# Side-chain changes in a nanobody against an RTX toxin-activating acyltransferase

The surface that the binder covered in our models was mostly helical, with a few loop residues, and it mixed hydrophobic side chains with polar and charged ones. It belonged to an RTX toxin-activating lysine-acyltransferase from Alphaproteobacteria. The binder was a nanobody of 119 residues, with three variable loops, CDR1 to CDR3, on a supporting framework.

The target sequence, possibly one domain of the protein: MKQEQANWDDLKTQTFASALGQAVWLMTVSKEHRNQKIQIIEEVVTPAILFQQFKLYFKRKQPIAFLSWAAVSDEVKVRFESGDRQLSAQDWRSGKNIIVIECVSPFTEKSAIVNQFLSRL

The starting nanobody: EVQLVESGGGLVKPGGSLRLSCAASGFTDFIFEMSWFRQAPGKEREFVSAISYFGRTYYADSVKGRFTISRDNAKNSLYLQMNSLRAEDTAVYYCVTLTVGGLRLHDYWGQGTLVTVSS

Backbone model:
């Protein structure tokens, strides 16, 4: 029963609690994220889940990565790229420029996850 | 049932100050973020400022350093202190809430309050 490679799956049936729990678990096993303040969840996870602007990636039905993205205006994109990474809820949905807000990928190269996401836009 | 009532608009000379208020009532869902937008005649609505439930504030570049957003969670009220007002700040200012209930997002908009900056 392994003929179908696990899709890097989409969000068809995630509840808020399920998506949050999986993202947080991935952060706890990520060297990059495990020592950050819990408030970072409010900044890069919670808005993404509420706006359905996130993707969970699975291998053999286990979560392996969480990616959040925003659709932003030119002004917000410039601000984000300059290092001001604080986005209001309105900023997350301010325009048409897709930017990756965060990628939690403790088991796979982050670049592989980001590149796969961007290639399928 | 849900109501957003703005007040505090009016006529003011350039360089002057105004304080806008917004009273939110009838909300049963969690109010995730409150914000101010404005719309000048013949122009599109423009983001001004936002404040999260936890107090993090956001400002459009055009108003940074002049406007200060705040909220009073006990009164469920939103405020915008506008200092050093300019003619380009003339607009209808809208109070906006983003609520979360049952995995659904809802934006609610007030009727607006007019701010006119003119000599």
């Amino acid at each position: 029963m392994k003929q179908e490679q696990a899709n890097w799956d989409d969000l068809k049936t995630q509840t808020f609690a399920s998506a949050l729990g999986q993202a947080v678990w991935l952060m706890t096993v990520s060297k990059e994220h495990r020592n950050q303040k819990i408030q970072i969840i409010e900044e890069v996870v919670t808005p993404a889940i509420l706006f359905q602007q996130f993707k969970l990636y699975f291998k053999r039905k286990q979560p392996i990565a969480f990616l959040s993205w925003a659709a932003v205006s030119d002004e917000v994109k410039v601000r984000f790229e300059s290092g001001d990474r604080q986005l209001s809820a309105q900023d997350w949905r301010s325009g048409k420029n897709i930017i990756v807000i965060e990628c939690v990928s403790p088991f796979t190269e982050k670049s592989a996850i980001v590149n796969q996401f961007l290639s399928r836009l | 049932e849900v109501q957003l009532v703005e007040s505090g608009g009016g006529l003011v000379k350039p360089g002057g100050s105004l304080r806008l208020s917004c009273a939110a009532s009838g909300f049963t869902d969690f109010i995730f973020e409150m914000s101010w937008f404005r719309q000048a005649p013949g122009k599109e609505r423009e983001f001004v400022s936002a404040i999260s439930y936890f107090g993090r504030t956001y400002y459009a570049d055009s108003v940074k350093g002049r406007f200060t957003i705040s909220r009073d969670n006990a009164k469920n009220s939103l405020y915008l202190q506008m200092n050093s007002l300019r003619a380009e700040d003339t607009a209808v200012y809208y109070c906006v809430t983003l609520t979360v209930g049952g995995l659904r997002l809802h934006d609610y908009w007030g009727q607006g309050t007019l701010v006119t900056v003119s000599s």

Every structure and effect described here came from computation, and none from experiment. Residues were numbered sequentially along each chain, without an antibody scheme. All substitutions were in the binder, and each mutant was compared with the parent sequence, meaning the best design up to that point.

## The three loops and their supports

The first mutant combined p.Leu98Asp and p.Leu105Trp in CDR3. The starting nanobody could not be placed reliably on the target, so neither leucine had known partners. The variant's predicted affinity decreased, and its placement was also uncertain. Either the new charge or the bulky indole ring could have been responsible.

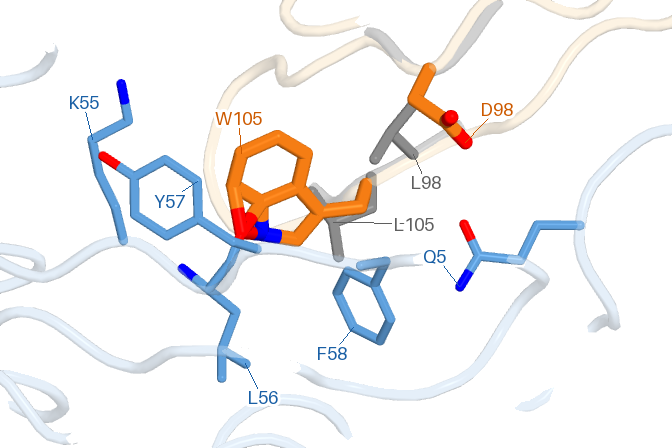
The substitutions p.Leu98Asp and p.Leu105Trp, with the old binder laid onto the new pose, old side chains in gray, new ones in orange, and target residues including Lys55, Tyr57 and Phe58 in blue. These views use one predicted model apiece and draw its polar contacts as dashes; the text goes by what most predictions agree on, which may be fewer bonds.

In CDR2, p.Arg56Tyr replaced an arginine whose contacts were likewise unknown. Were the binder to take it on, the predicted result would be a loss of binding. No dependable complex emerged, though the positive charge may have mattered.

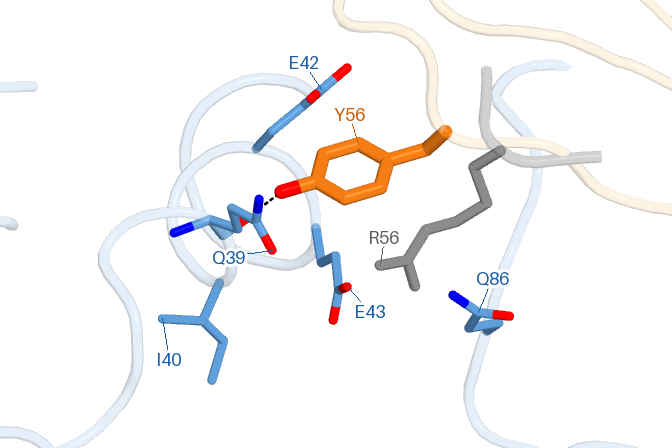
Binder substitution p.Arg56Tyr with target Glu42, Glu43 and Gln86.

Next, p.Ser35Gln lengthened a small CDR1 residue with no assigned partner. The binder bearing it was predicted to engage the target less tightly than the parent sequence did. Its position stayed unresolved, so a shortage of room for glutamine was only a guess.

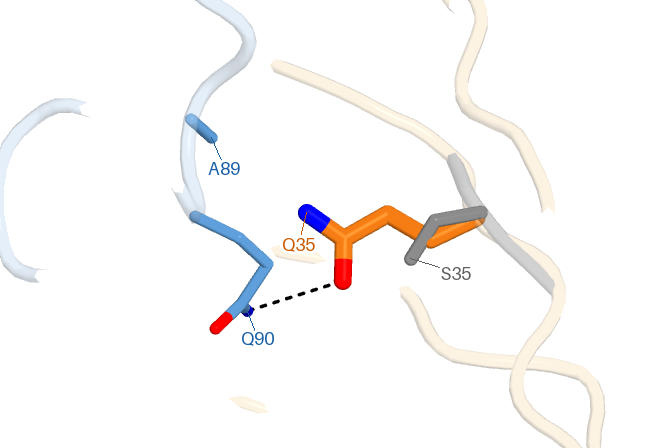
Binder substitution p.Ser35Gln with target Ala89 and Gln90, the old binder overlaid on the new pose.

With p.Leu98Gly, a CDR3 side chain of unknown contacts was removed altogether. Computed affinity decreased, again without a clear binding mode. Glycine offers little packing surface and loosens a backbone, and either effect could have hurt.

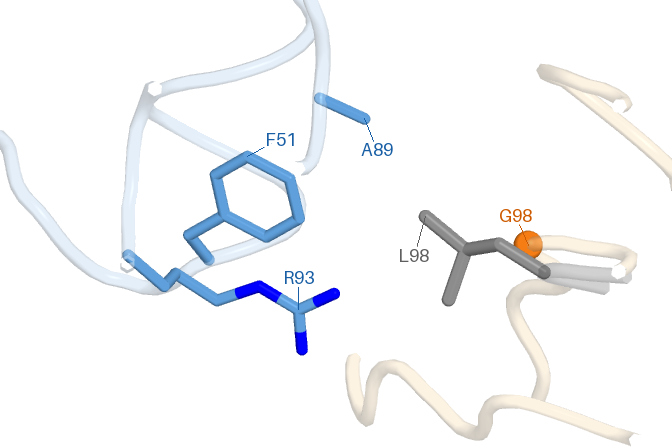
Binder substitution p.Leu98Gly with target Phe51, Ala89 and Arg93.

The substitution p.Phe32Asp exchanged a CDR1 ring, not yet placed against the target, for a short acid. Adopting it would be expected to weaken binding. The model offered no trustworthy contacts, but lost hydrophobic surface was a plausible cause.

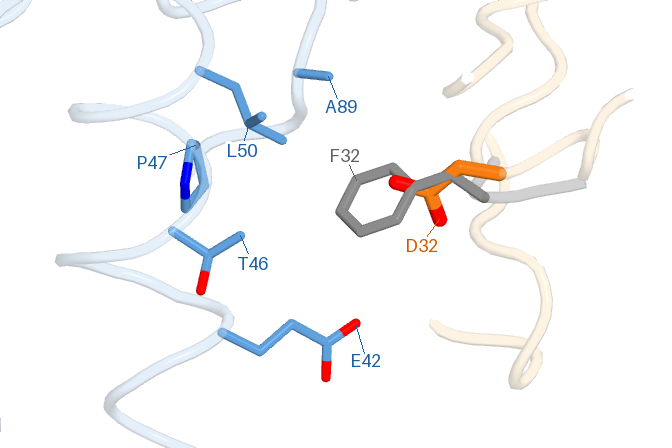
Binder substitution p.Phe32Asp with target Glu42, Thr46 and Leu50.

Those two positions, their partners still undefined, then changed together in p.Phe32Leu and p.Leu98Glu. This mutant was modelled as binding less tightly than the parent sequence. Nothing separated the smaller side chain from the added charge, and the complex remained uncertain.

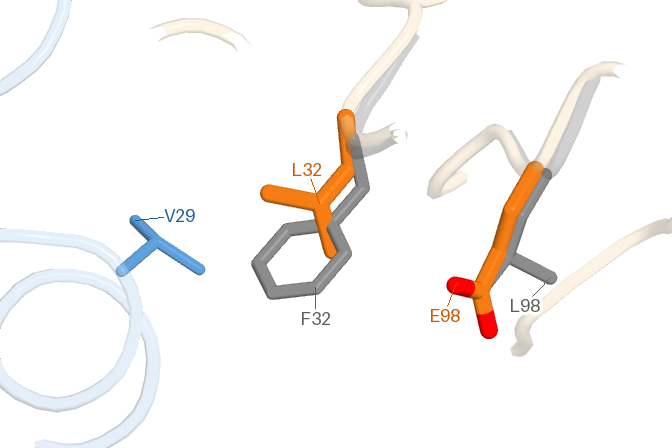
Binder substitutions p.Phe32Leu and p.Leu98Glu with target Val29, the old binder overlaid on the new pose.

Another pair joined p.Ser35Phe in CDR1 to p.Leu103Asp in CDR3, neither site having established contacts. Predicted affinity fell. With no reliable structure, the loss could not be assigned to either substitution.

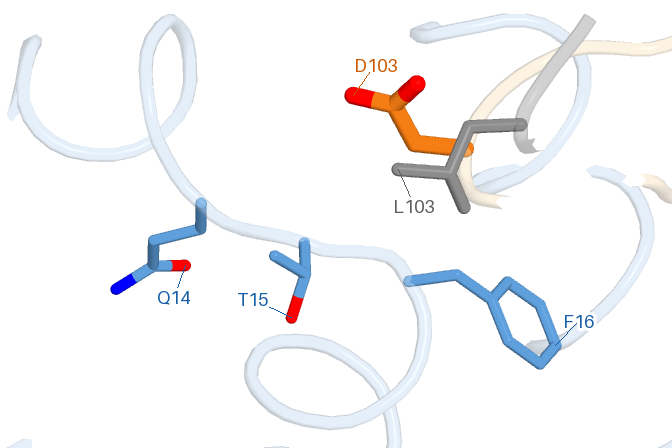
Binder substitution p.Leu103Asp with target Gln14, Thr15 and Phe16.

Then came p.Glu33Thr in CDR1 with p.Val96Thr near the base of CDR3, again at residues without known partners. Were the binder to carry both, the computed result would be poorer binding. The pair removed a charge and made a hydrophobic site polar, but no contacts were available to explain the outcome.

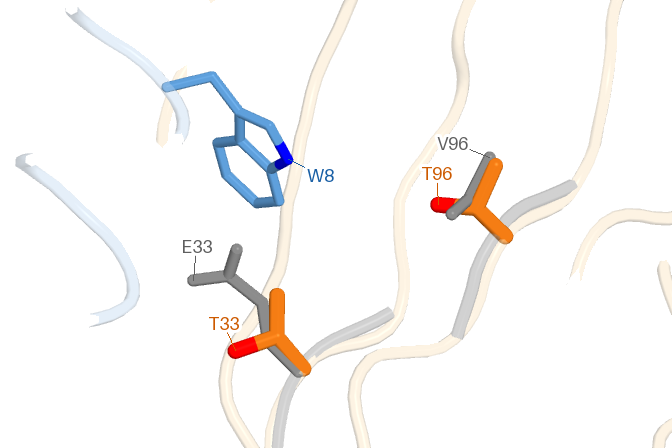
Binder substitutions p.Glu33Thr and p.Val96Thr with target Trp8, the old binder overlaid on the new pose.

## The acidic residues of CDR1 and CDR3

The substitution p.Glu33Asp kept the charge of that unplaced glutamate and shortened it by one carbon. The mutant was predicted to hold the target less tightly than the parent sequence did. Although its orientation was unsettled, the result suggested that reach mattered.

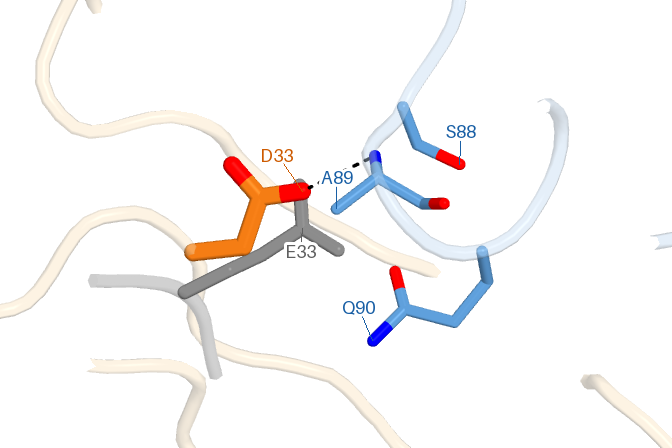
Binder substitution p.Glu33Asp with target Ser88, Ala89 and Gln90.

In CDR3, p.Asp107Trp put a large aromatic group in place of an acid with undetermined contacts. The variant's modelled affinity decreased. No credible complex showed whether lost charge or added bulk was the cause.

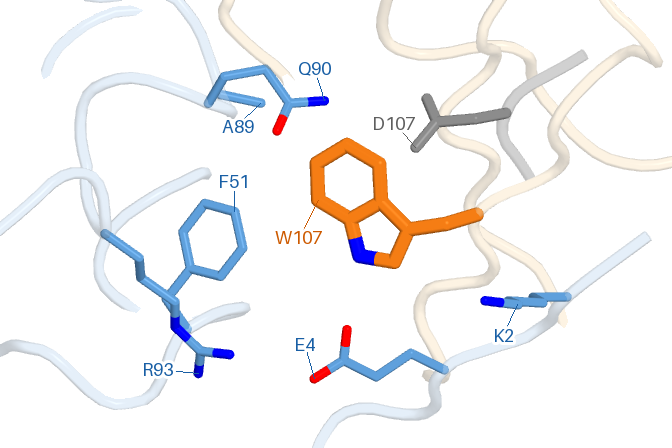
Binder substitution p.Asp107Trp with target Phe51, Gln90 and Arg93.

Back in CDR1, p.Glu33Gln kept the length of the glutamate, still without a known partner, and removed its charge. The expected result was a loss of binding, and placement remained doubtful. Taken with the aspartate mutant, this implied that the position benefited from both length and charge.

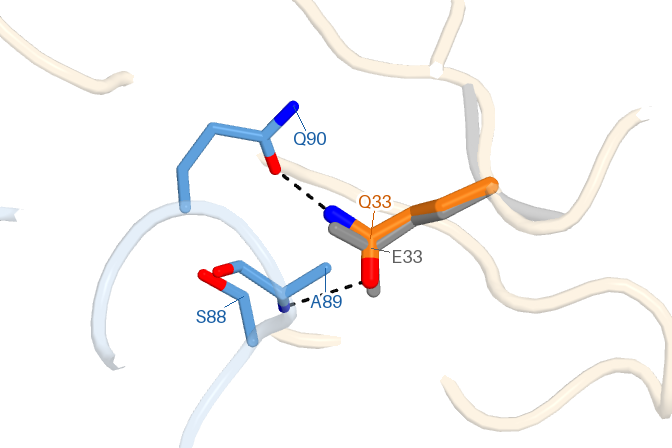
Binder substitution p.Glu33Gln with target Ser88, Ala89 and Gln90, the old binder overlaid on the new pose.

## The middle of CDR3 and the end of CDR1

With p.Leu105Ser, a CDR3 leucine of unknown contacts became small and polar. The binder bearing it was predicted to engage the target far more tightly than the parent sequence did, and it became the new parent. The complex now had a credible arrangement, with binder Ser105 resting against target Leu50. The leucine may have been too bulky to let the loop settle there.

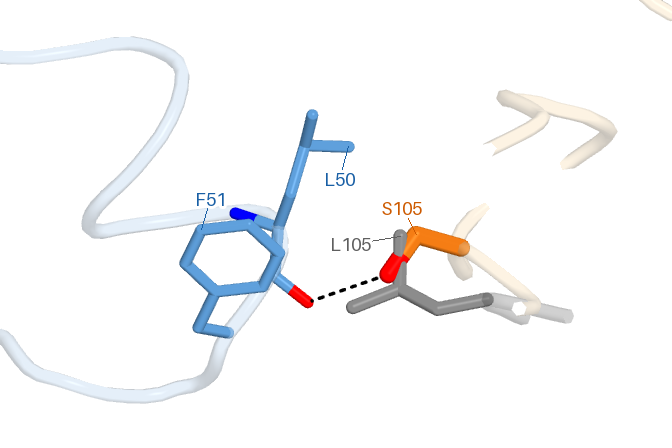
Binder substitution p.Leu105Ser with target Leu50 and Phe51.

On that background, p.Ser35Met enlarged a CDR1 serine that only grazed target Gln90. Predicted affinity decreased sharply, and the binder lost its defined position, so serine stayed. Glutamine and phenylalanine had also appeared here in poorer mutants, the latter with a second substitution, which suggested a site with little spare room.

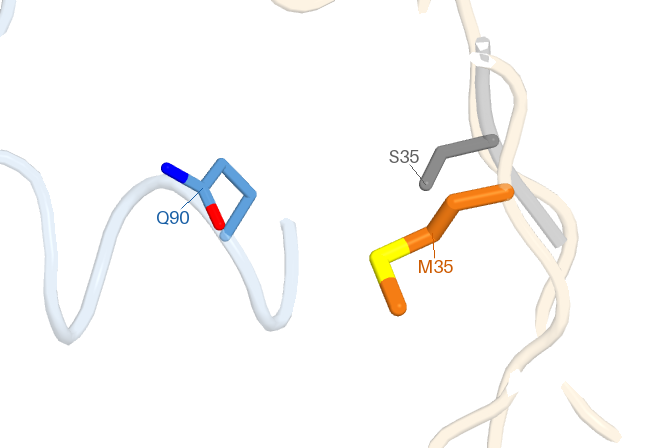
Binder substitution p.Ser35Met with target Gln90.

The substitution p.Leu103Ser removed a CDR3 leucine that lay against target Lys12, Thr13 and Phe16. The computed result was an improvement in binding, and it was carried forward. Serine kept contact with target Phe16 and formed a hydrogen bond to its backbone, while binder Phe32 gained packing against target Thr46 and Leu50. The benefit may have come from the new bond, a small reseating of the nanobody, or both.

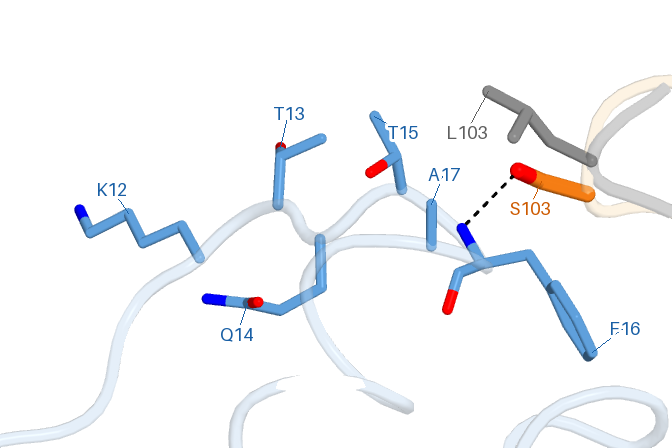
Binder substitution p.Leu103Ser with target Lys12, Thr13 and Phe16.

## Around target Leu50 and the loop at Gln86

In CDR1, p.Phe32Val replaced the ring that now touched target Glu42, Thr46, Leu50 and Ala89. This mutant was predicted to bind less tightly than the parent sequence and was set aside. Valine made no lasting contact with the target, probably because it could not span the distance the ring had covered.

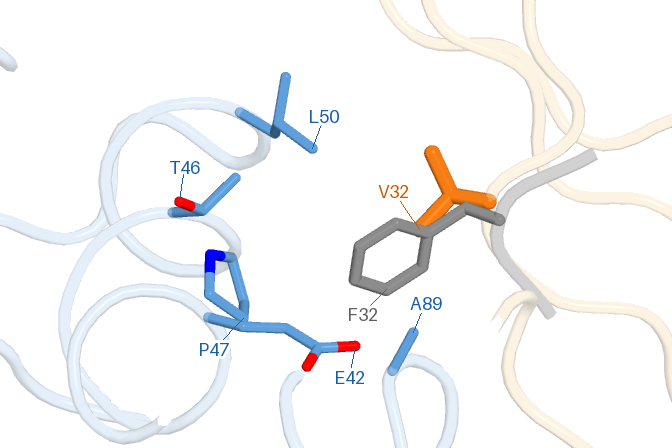
Binder substitution p.Phe32Val with target Glu42, Thr46, Leu50 and Ala89.

The pair p.Leu98Tyr and p.Ser103Tyr altered a leucine packed against target Phe51 and the serine bonded to the backbone of target Phe16. Computed affinity dropped steeply, and the parent sequence was retained. The mutant could not be positioned with confidence. Two large rings might have crowded CDR3, though neither was tested alone.

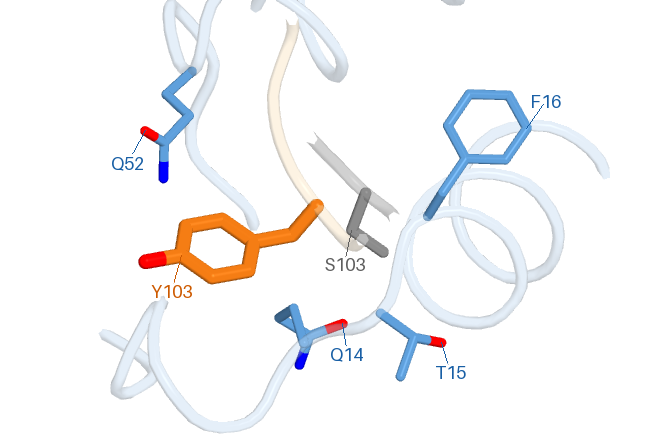
Binder substitution p.Ser103Tyr with target Thr15, Phe16 and Gln52.

Also in CDR3, p.Val100Phe and p.Ser103Asp changed a valine touching target Leu50 and that same hydrogen-bonded serine. Taking on both was predicted to improve binding, and this mutant became the parent sequence. Binder Phe100 reached target Phe16 as well as Leu50, whereas binder Asp103 lost the hydrogen bond and merely brushed target Thr15 and Phe16. In the binder's framework, Asp61 gained a backbone hydrogen bond to target Glu75. Broader hydrophobic packing may have outweighed the lost bond, but neither substitution could be credited separately.

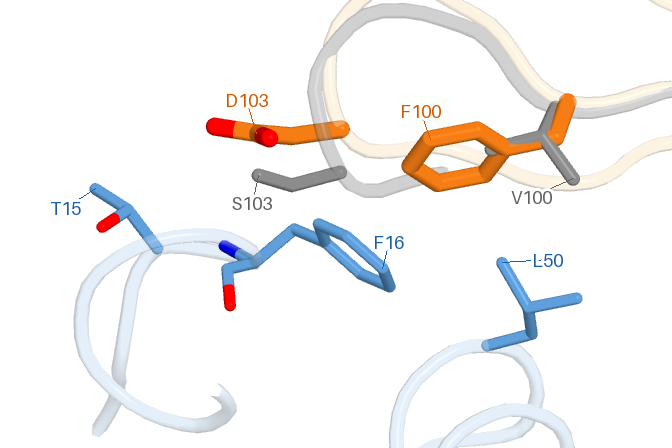
Binder substitutions p.Val100Phe and p.Ser103Asp with target Thr15, Phe16 and Leu50.

The pair p.Tyr58His and p.Ser105Leu changed a CDR2 tyrosine lying along target Gln86, Leu87 and Ser88, and a CDR3 serine by then hydrogen-bonded to the backbone of target Leu50. The binder bearing them was predicted to engage the target far less tightly than the parent sequence did, and neither was kept. No reliable placement remained. Leucine's return fitted the earlier behavior of position 105, although the smaller, more polar histidine could also have contributed.

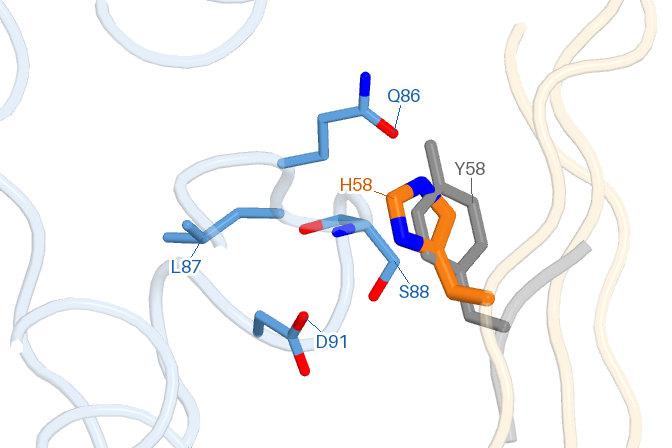
Binder substitution p.Tyr58His with target Gln86, Leu87 and Ser88.

## The whole interface

The best design overall carried p.Val100Phe, p.Leu103Asp and p.Leu105Ser. Its predicted binding was far better than that of the start, and its interface was modelled with moderate confidence.

Its sequence: EVQLVESGGGLVKPGGSLRLSCAASGFTDFIFEMSWFRQAPGKEREFVSAISYFGRTYYADSVKGRFTISRDNAKNSLYLQMNSLRAEDTAVYYCVTLTFGGDRSHDYWGQGTLVTVSS

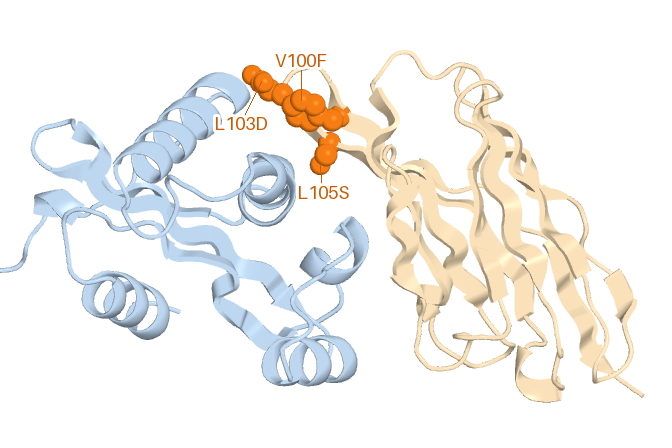
The final complex, with the target in pale blue, the binder in pale orange and the side chains that differ from the start as orange spheres.

So what did this target want from a binder? The predictions favored hydrophobic side chains with enough reach: binder Phe32 against target Thr46, Leu50 and Ala89, binder Leu98 against target Phe51, and binder Phe100 across target Phe16 and Leu50. Further binder rings extended the interface, with Tyr58 along the target's Gln86 to Ser88 loop, Phe54 on target Glu42, and framework Phe37 and Phe47 on target Gln90.

They also favored keeping matched polar groups. Binder Arg56 formed a salt bridge with target Glu43 and a hydrogen bond to target Gln86, and binder Asp107 did the same with target Arg93 and Gln90, respectively. Binder Glu33 reached the backbone of target Ala89 and Gln90.

Most clearly, the predictions favored a small serine at binder positions 105 and 35, while serine also outperformed leucine at 103. They argued against adding bulk at those sites, shrinking the binder's Phe32, stripping the side chain from its Leu98, shortening its Glu33, or removing the charges at its positions 33, 56 and 107.